Q: What are we starting from, and how does it sit on the target?

A: The target is a bacterial protein with a HicB-like antitoxin domain, and the binder is a nanobody, numbered sequentially along its chain.

Target: MENSSKKLYNYTVLLEKEQDGGYHAFCPVLKGCHSQGDTFEEAVENITEAIELYLESLMADHQPIPKEDLIVKPLTIIV

Starting nanobody: QVQLQESGGGLVQAGGSLRLSCAASGNLDGIRSFGWYRQAPGKEREFVAGIGSRTTLYADSVKGRFTISRDNAKNTVYLQMNSLKPEDTAVYYCAAFDPELVDLYWGQGTQVTVSS

The two are predicted to dock like this:
């Protein structure tokens, strides 16, 4: 049963494999929003909670919620 | 209904430390995250630190100096403030976020004064 005061927010996250195992995750649109996890799934769960905390802080400070205007384009470069 | 009671504020010299506590009571079902906010005289309230079940978040101005933590058995949230500066002077508020309501419960605040 959905609460009528809930809102949906969509953000892109990027994950990087770390040298000693695990993943670092971050949300490019939300400056400073980073997280880590031992597995891909854990890193996704952790960055999800970090985004929630970030948005909660913006709401509490009456700041606008950033809209994602991000394009991710992989490029193949031959050298 | 959630009730939050801050304690631990006071007067401290620059470079000193304080530890704030926030005791949470009432119906805590669904409350997964807490935060500390502060309001200096003549300024808008600003975010200081937040804590969820797995993660923490800090304002840039306090990173490396402040640490948020929680003790779920005591329903208490802490803010350890080290290397205090006069610009940290403010009333510090504890907040709890209810994601079902997209709303915050606030404590009454505790004064922190950092003298030079």
């Amino acid at each position: 049963m959905e609460n009528s005061s809930k809102k949906l927010y969509n953000y892109t996250v990027l994950l990087e494999k770390e040298q000693d195992g695990g993943y670092h995750a971050f949300c490019p649109v939300l400056k400073g929003c980073h997280s880590q996890g031992d597995t891909f799934e854990e890193a996704v769960e952790n960055i999800t909670e970090a985004i929630e905390l970030y948005l909660e802080s913006l709401m509490a400070d009456h700041q606008p919620i950033p809209k994602e205007d991000l394009i991710v384009k992989p490029l193949t470069i031959i050298v | 209904q959630v009730q939050l009671q801050e304690s631990g504020g006071g007067l401290v010299q620059a470079g000193g430390s304080l530890r704030l506590s926030c005791a949470a009571s009432g119906n805590l079902d669904g409350i997964r995250s807490f935060g500390w906010y502060r309001q200096a005289p003549g300024k808008e309230r600003e975010f200081v630190a937040g804590i969820g079940s797995r993660t923490t978040l800090y304002a840039d101005s306090v990173k490396g100096r402040f640490t948020i933590s929680r003790d779920n058995a005591k329903n208490t949230v802490y803010l350890q403030m080290n290397s205090l500066k006069p610009e940290d002077t403010a009333v510090y508020y504890c907040a709890a976020f209810d994601p079902e309501l997209v709303d915050l419960y606030w404590g009454q605040g505790t004064q922190v004064t950092v003298s030079s």

The starting design has no reliably predicted position on the target. All structures and binding outcomes here are computer predictions, not measurements.

Q: The first trial changes the binder's F to K at position 97, in CDR3, where no contacts can be assigned. Does predicted affinity stay intact?

A: No, it drops. The binder still has no settled position, so contacts cannot explain why.

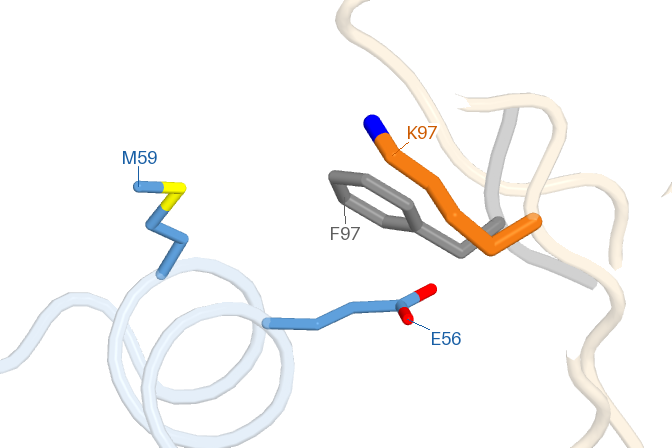
F to K at position 97 near target E56 and M59, with the old side chain gray, the new one orange and target residues blue. Here and below, any dashes link polar atoms that lie close in one sampled model; the text counts only contacts that most of the models share.

Q: Is V to L at position 102, another CDR3 residue without known partners, predicted to weaken binding?

A: Yes, it is. Placement remains uncertain, leaving no structural explanation, and the starting design stays the parent sequence.

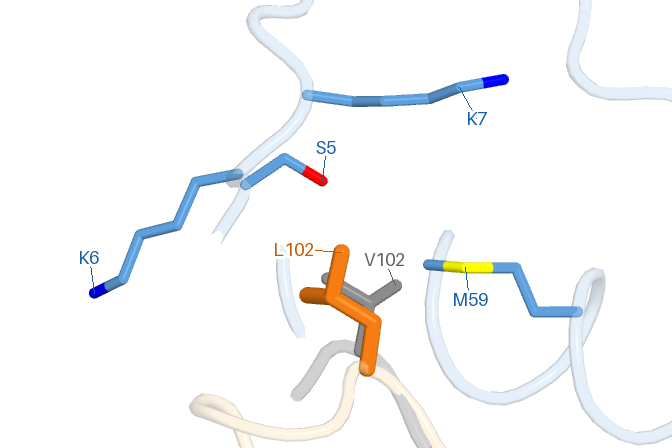
V to L at position 102, with target S5, K6, K7 and M59.

Q: Take S to R at position 53, in CDR2, also without assigned contacts. Which is predicted to bind more tightly, variant or parent?

A: The variant, which becomes the parent sequence. The binder now settles into place, with the backbone of R53 hydrogen-bonded to target E49. Positive charge probably suits this glutamate-rich helix.

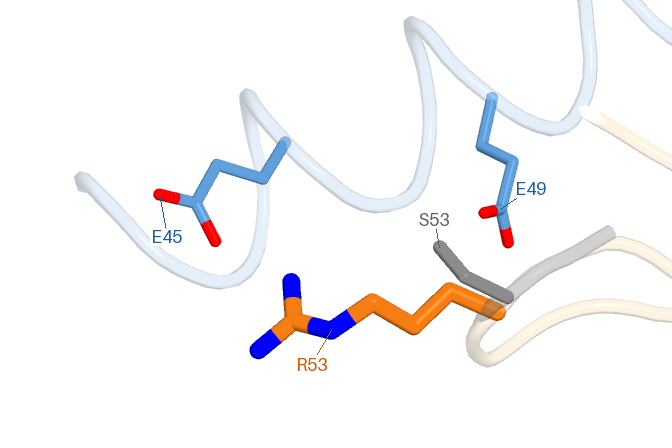
S to R at position 53, with target E45 and E49.

Q: Does R to G at position 53, replacing the residue bonded to target E49, preserve predicted affinity?

A: No, it falls sharply, and the binder's position becomes uncertain again. Glycine removes the charge and may make the loop too flexible.

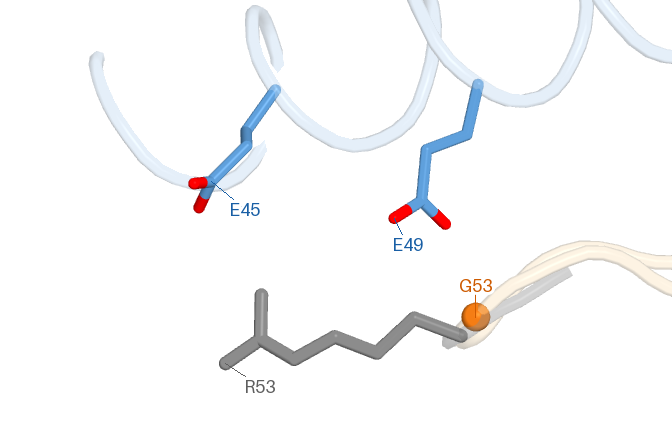
R to G at position 53, with target E45 and E49.

Q: In CDR1, R32 lies against target E52 and forms salt bridges with E52 and E56. Does R to I at position 32 weaken modelled binding?

A: Yes, greatly, and no dependable arrangement remains. Isoleucine cannot pair with those acidic side chains, which likely accounts for the loss.

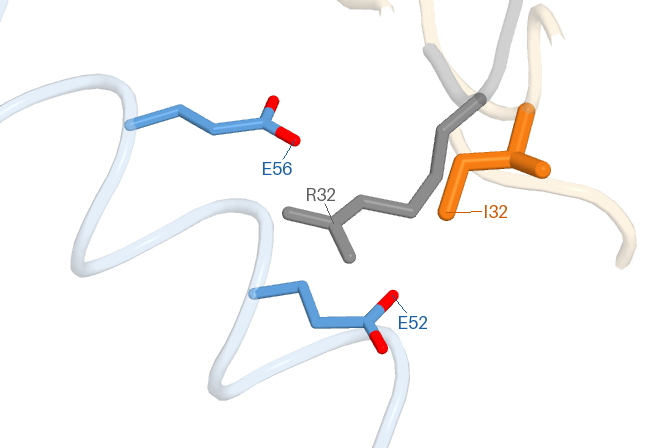
R to I at position 32, with target E52 and E56.

Q: G50, in CDR2, just grazes target L53. With G to D at position 50, which design has the tighter predicted binding?

A: The parent sequence. The variant cannot be placed reliably. Aspartate may crowd the spot while bringing negative charge to an already acidic surface.

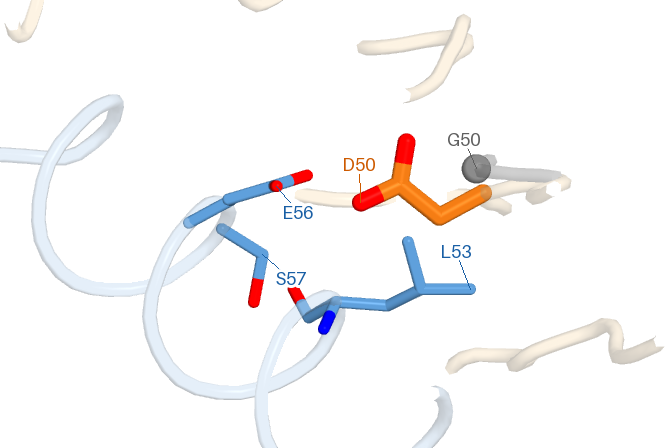
G to D at position 50, with target L53, E56 and S57.

Q: L57, also in CDR2, rests against target L53 and Y54. Does computed affinity survive L to F at position 57?

A: No, it drops steeply, and the complex loses its defined arrangement. Both residues are hydrophobic, so the bulkier, rigid ring is probably the wrong shape.

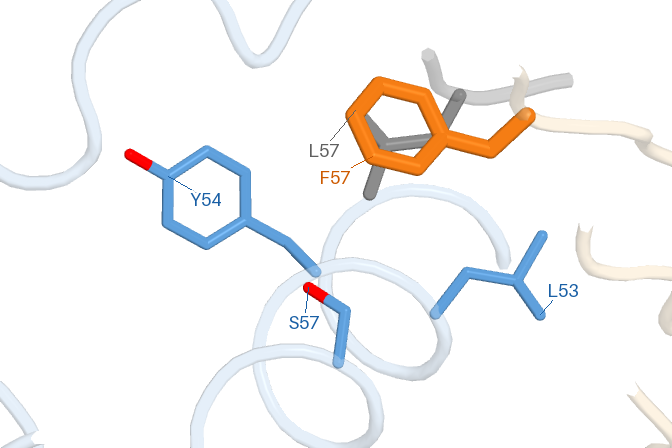
L to F at position 57, with target L53, Y54 and S57.

Q: In CDR2, R54 forms salt bridges with target E42 and E45, touches N46 and hydrogen-bonds to E49 through its backbone. Is R to I at position 54 expected to weaken binding?

A: Yes, by a lot, and the binder no longer finds a clear position. A branched, purely hydrophobic side chain seems poorly suited to this polar patch.

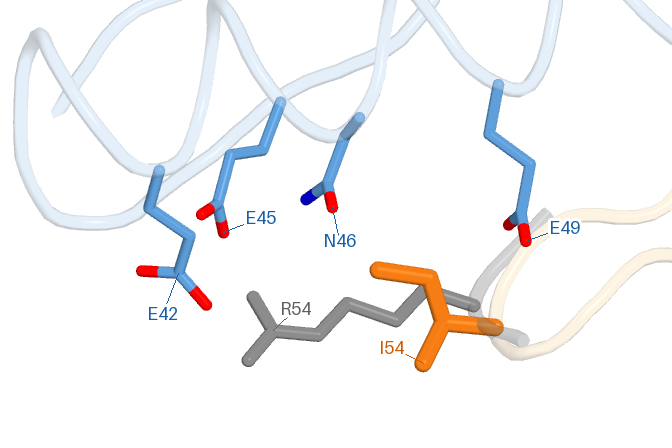
R to I at position 54, with target E42, E45, N46 and E49.

Q: In the current parent, F97 sits against target E56 and M59. If F to K at position 97 is tried here, which is predicted to bind better?

A: The parent, by a wide margin, and the variant's placement is uncertain. Despite the nearby glutamate, charge apparently cannot replace the ring's broad nonpolar surface.

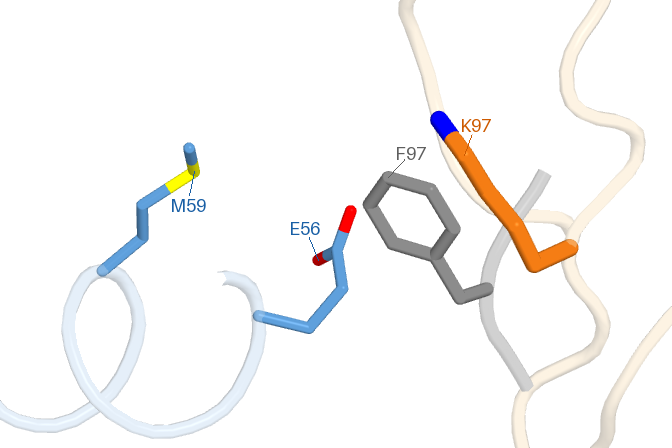
F to K at position 97, with target E56 and M59.

Q: T55, in CDR2, touches target N46 and E49, hydrogen-bonding to E49 through both side chain and backbone. Does T to A at position 55 leave predicted affinity intact?

A: It actually increases, and the change is carried forward. Alanine gives up the side-chain bond, keeps the backbone one and nestles against target E49 and A50. A smaller residue may let the loop fit the helix more comfortably.

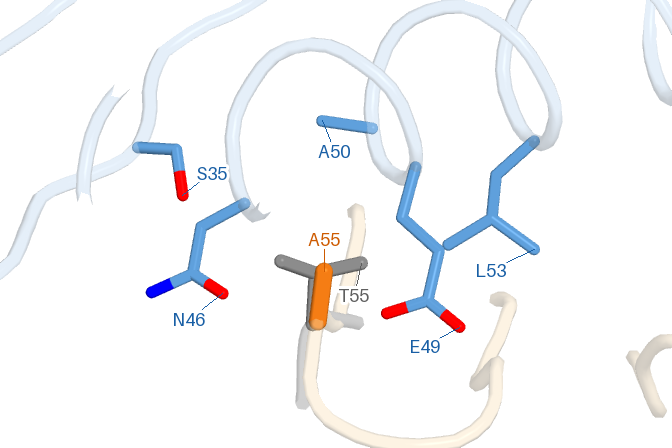
T to A at position 55, with target S35, N46, E49, A50 and L53.

Q: Does F to N at position 97, replacing the ring against target E56 and M59, make a weaker binder in the predictions?

A: Yes. Asparagine touches and hydrogen-bonds to E56 but loses M59. Elsewhere, binder R32 loses its packing against target E52 and its salt bridge to E56, and binder L104 leaves target A60. The ring may help hold its neighbours in place.

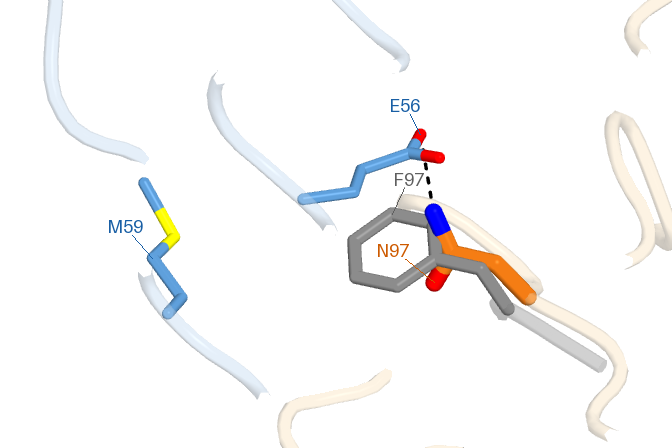
F to N at position 97, with target E56 and M59.

Q: L104, in CDR3, contacts target A60. Compare L to H at position 104 with the parent sequence: which is modelled to bind more tightly?

A: The histidine variant, which is the new parent. It keeps A60 and also reaches target E56. A compact polar ring plausibly suits a spot between a small nonpolar residue and an acidic one.

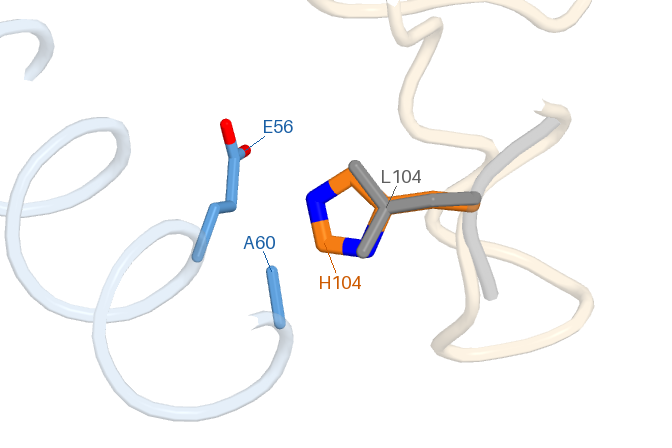
L to H at position 104, with target E56 and A60.

Q: V102 now leans on target K6. Does predicted affinity hold with V to N at position 102?

A: Yes, it is about the same, and the parent is kept. Asparagine only brushes target M59, and binder R54 loses its salt bridge to target E45. Neither that bridge nor valine's contact with K6 seems essential.

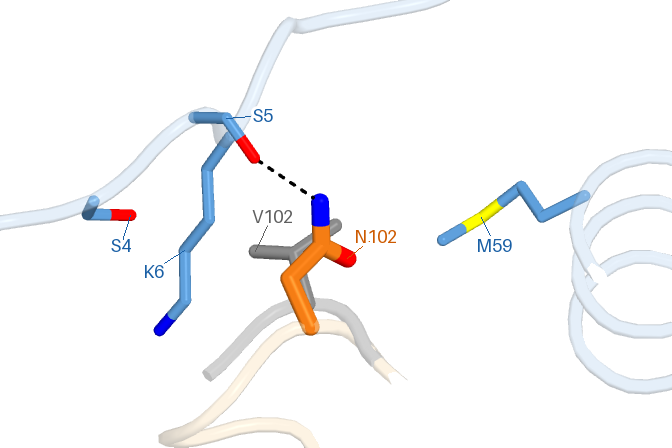
V to N at position 102, with target S4, S5, K6 and M59.

Q: R53 now has a salt bridge to target E49 as well as its backbone bond. Would R to K at position 53 weaken predicted binding?

A: No, the two look equivalent, and arginine stays. Lysine keeps the backbone bond without the salt bridge, while binder V102 gains contact with target S5. Given the serine and glycine results, a long positive side chain may matter more than one particular ion pair.

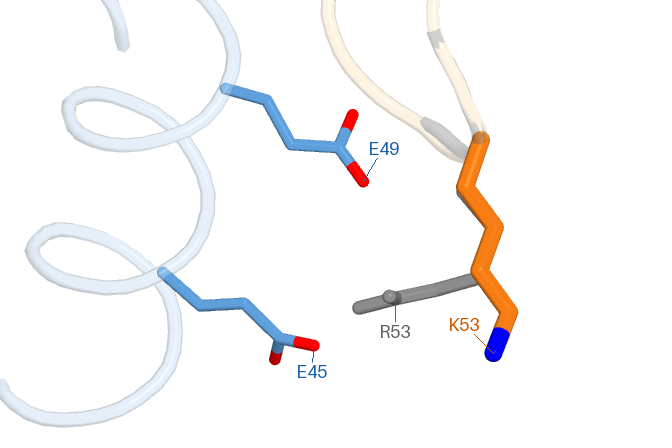
R to K at position 53, with target E45 and E49.

Q: In this parent, A55 touches target N46 and E49 and keeps its backbone bond to E49. With A to R at position 55, which design is expected to bind more tightly?

A: The parent, by far. Arginine retains those contacts and adds a hydrogen bond to target S35, so the contacts alone do not explain it. Alanine also outdid threonine, which suggests space is limited.

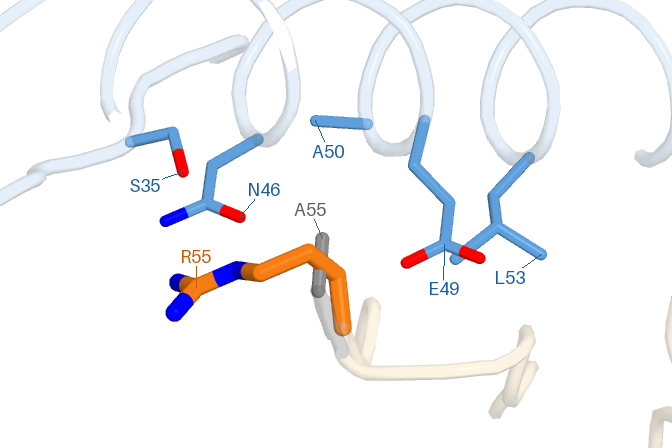
A to R at position 55, with target S35, N46, E49, A50 and L53.

Q: R54 currently has a salt bridge to target E45 and a backbone bond to E49. Does R to H at position 54 preserve computed affinity?

A: Yes, it is essentially unchanged, so the parent stands. Histidine loses the salt bridge but keeps the backbone bond and lies against E49. Set beside isoleucine, this suggests polarity matters more here than full positive charge.

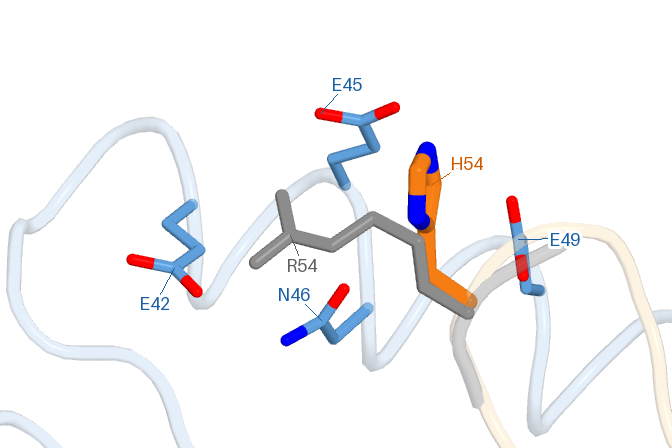
R to H at position 54, with target E42, E45, N46 and E49.

Q: H104 touches target E56 and A60. Is H to Y at position 104 predicted to give a weaker binder?

A: Yes, much weaker. Tyrosine still touches A60 and hydrogen-bonds to the backbone of E56 and A60, but binder F97 loses target M59. The longer side chain may disturb the packing of CDR3.

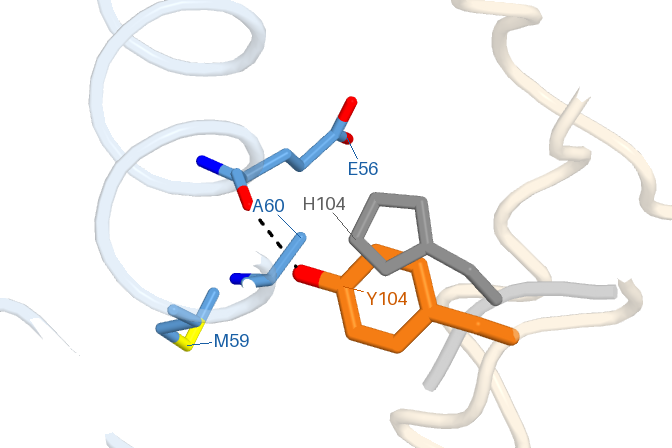
H to Y at position 104, with target E56, M59 and A60.

Q: Consider F to I at position 97, where the ring still meets target E56 and M59. Which binds more tightly in the predictions?

A: The parent, by a large margin, and the variant has no trustworthy placement. Hydrophobicity alone appears insufficient, so the flat aromatic shape probably matters.

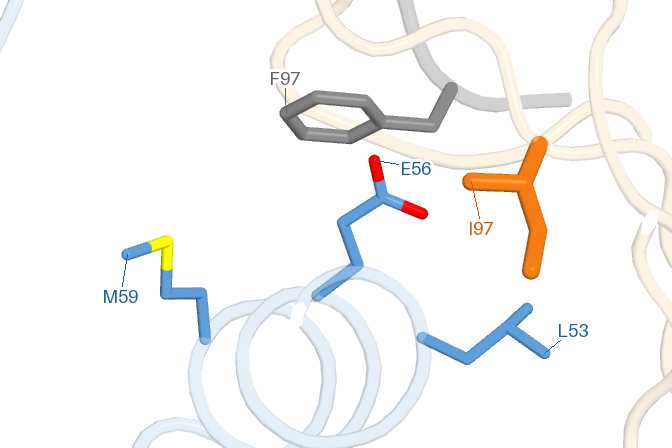
F to I at position 97, with target L53, E56 and M59.

Q: Which design is best overall?

A: The one combining S to R at position 53, T to A at position 55 and L to H at position 104. It is predicted to bind far better than the start, with moderate confidence in the modelled interface.

Final nanobody: QVQLQESGGGLVQAGGSLRLSCAASGNLDGIRSFGWYRQAPGKEREFVAGIGRRATLYADSVKGRFTISRDNAKNTVYLQMNSLKPEDTAVYYCAAFDPELVDHYWGQGTQVTVSS

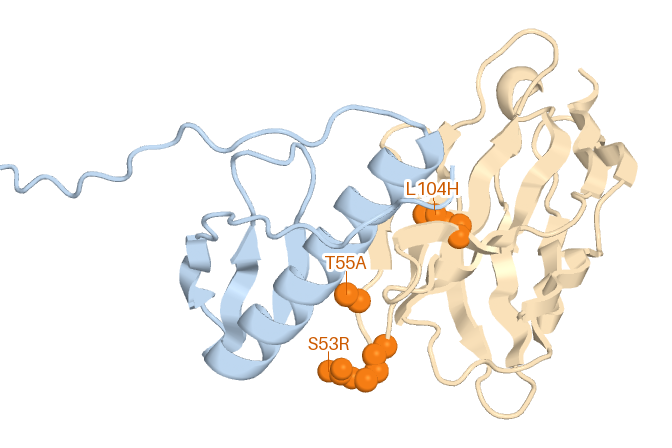
The final complex, with the target pale blue, the binder pale orange and the side chains that differ from the start as orange spheres.

Q: What does this target want from a binder?

A: The predictions favor covering its acidic helical face, from E42 to D61, with positive or polar residues alongside well-fitting nonpolar ones. On the binder, they favor arginine at 32 for target E52 and E56, arginine or lysine at 53, arginine or histidine at 54 and small alanine at 55. The backbone at 53 to 55 hydrogen-bonds to target E49. They also favor leucine at 57 against target L53 and Y54, phenylalanine at 97 against E56 and M59, and histidine at 104 against E56 and A60.

Binder framework residues Y37, R45, F47 and W106 meet the target between S57 and D61, while binder S33 bonds to target E56 and binder E100 pairs with target K6, though no trial tests these.

The predictions argue against isoleucine at 32 or 54, glycine at 53, aspartate at 50, bulkier residues at 55, 57 or 104, and giving up the ring at 97. An extra hydrogen bond is no assurance of tighter predicted binding, since the fit of the side chain appears to matter more.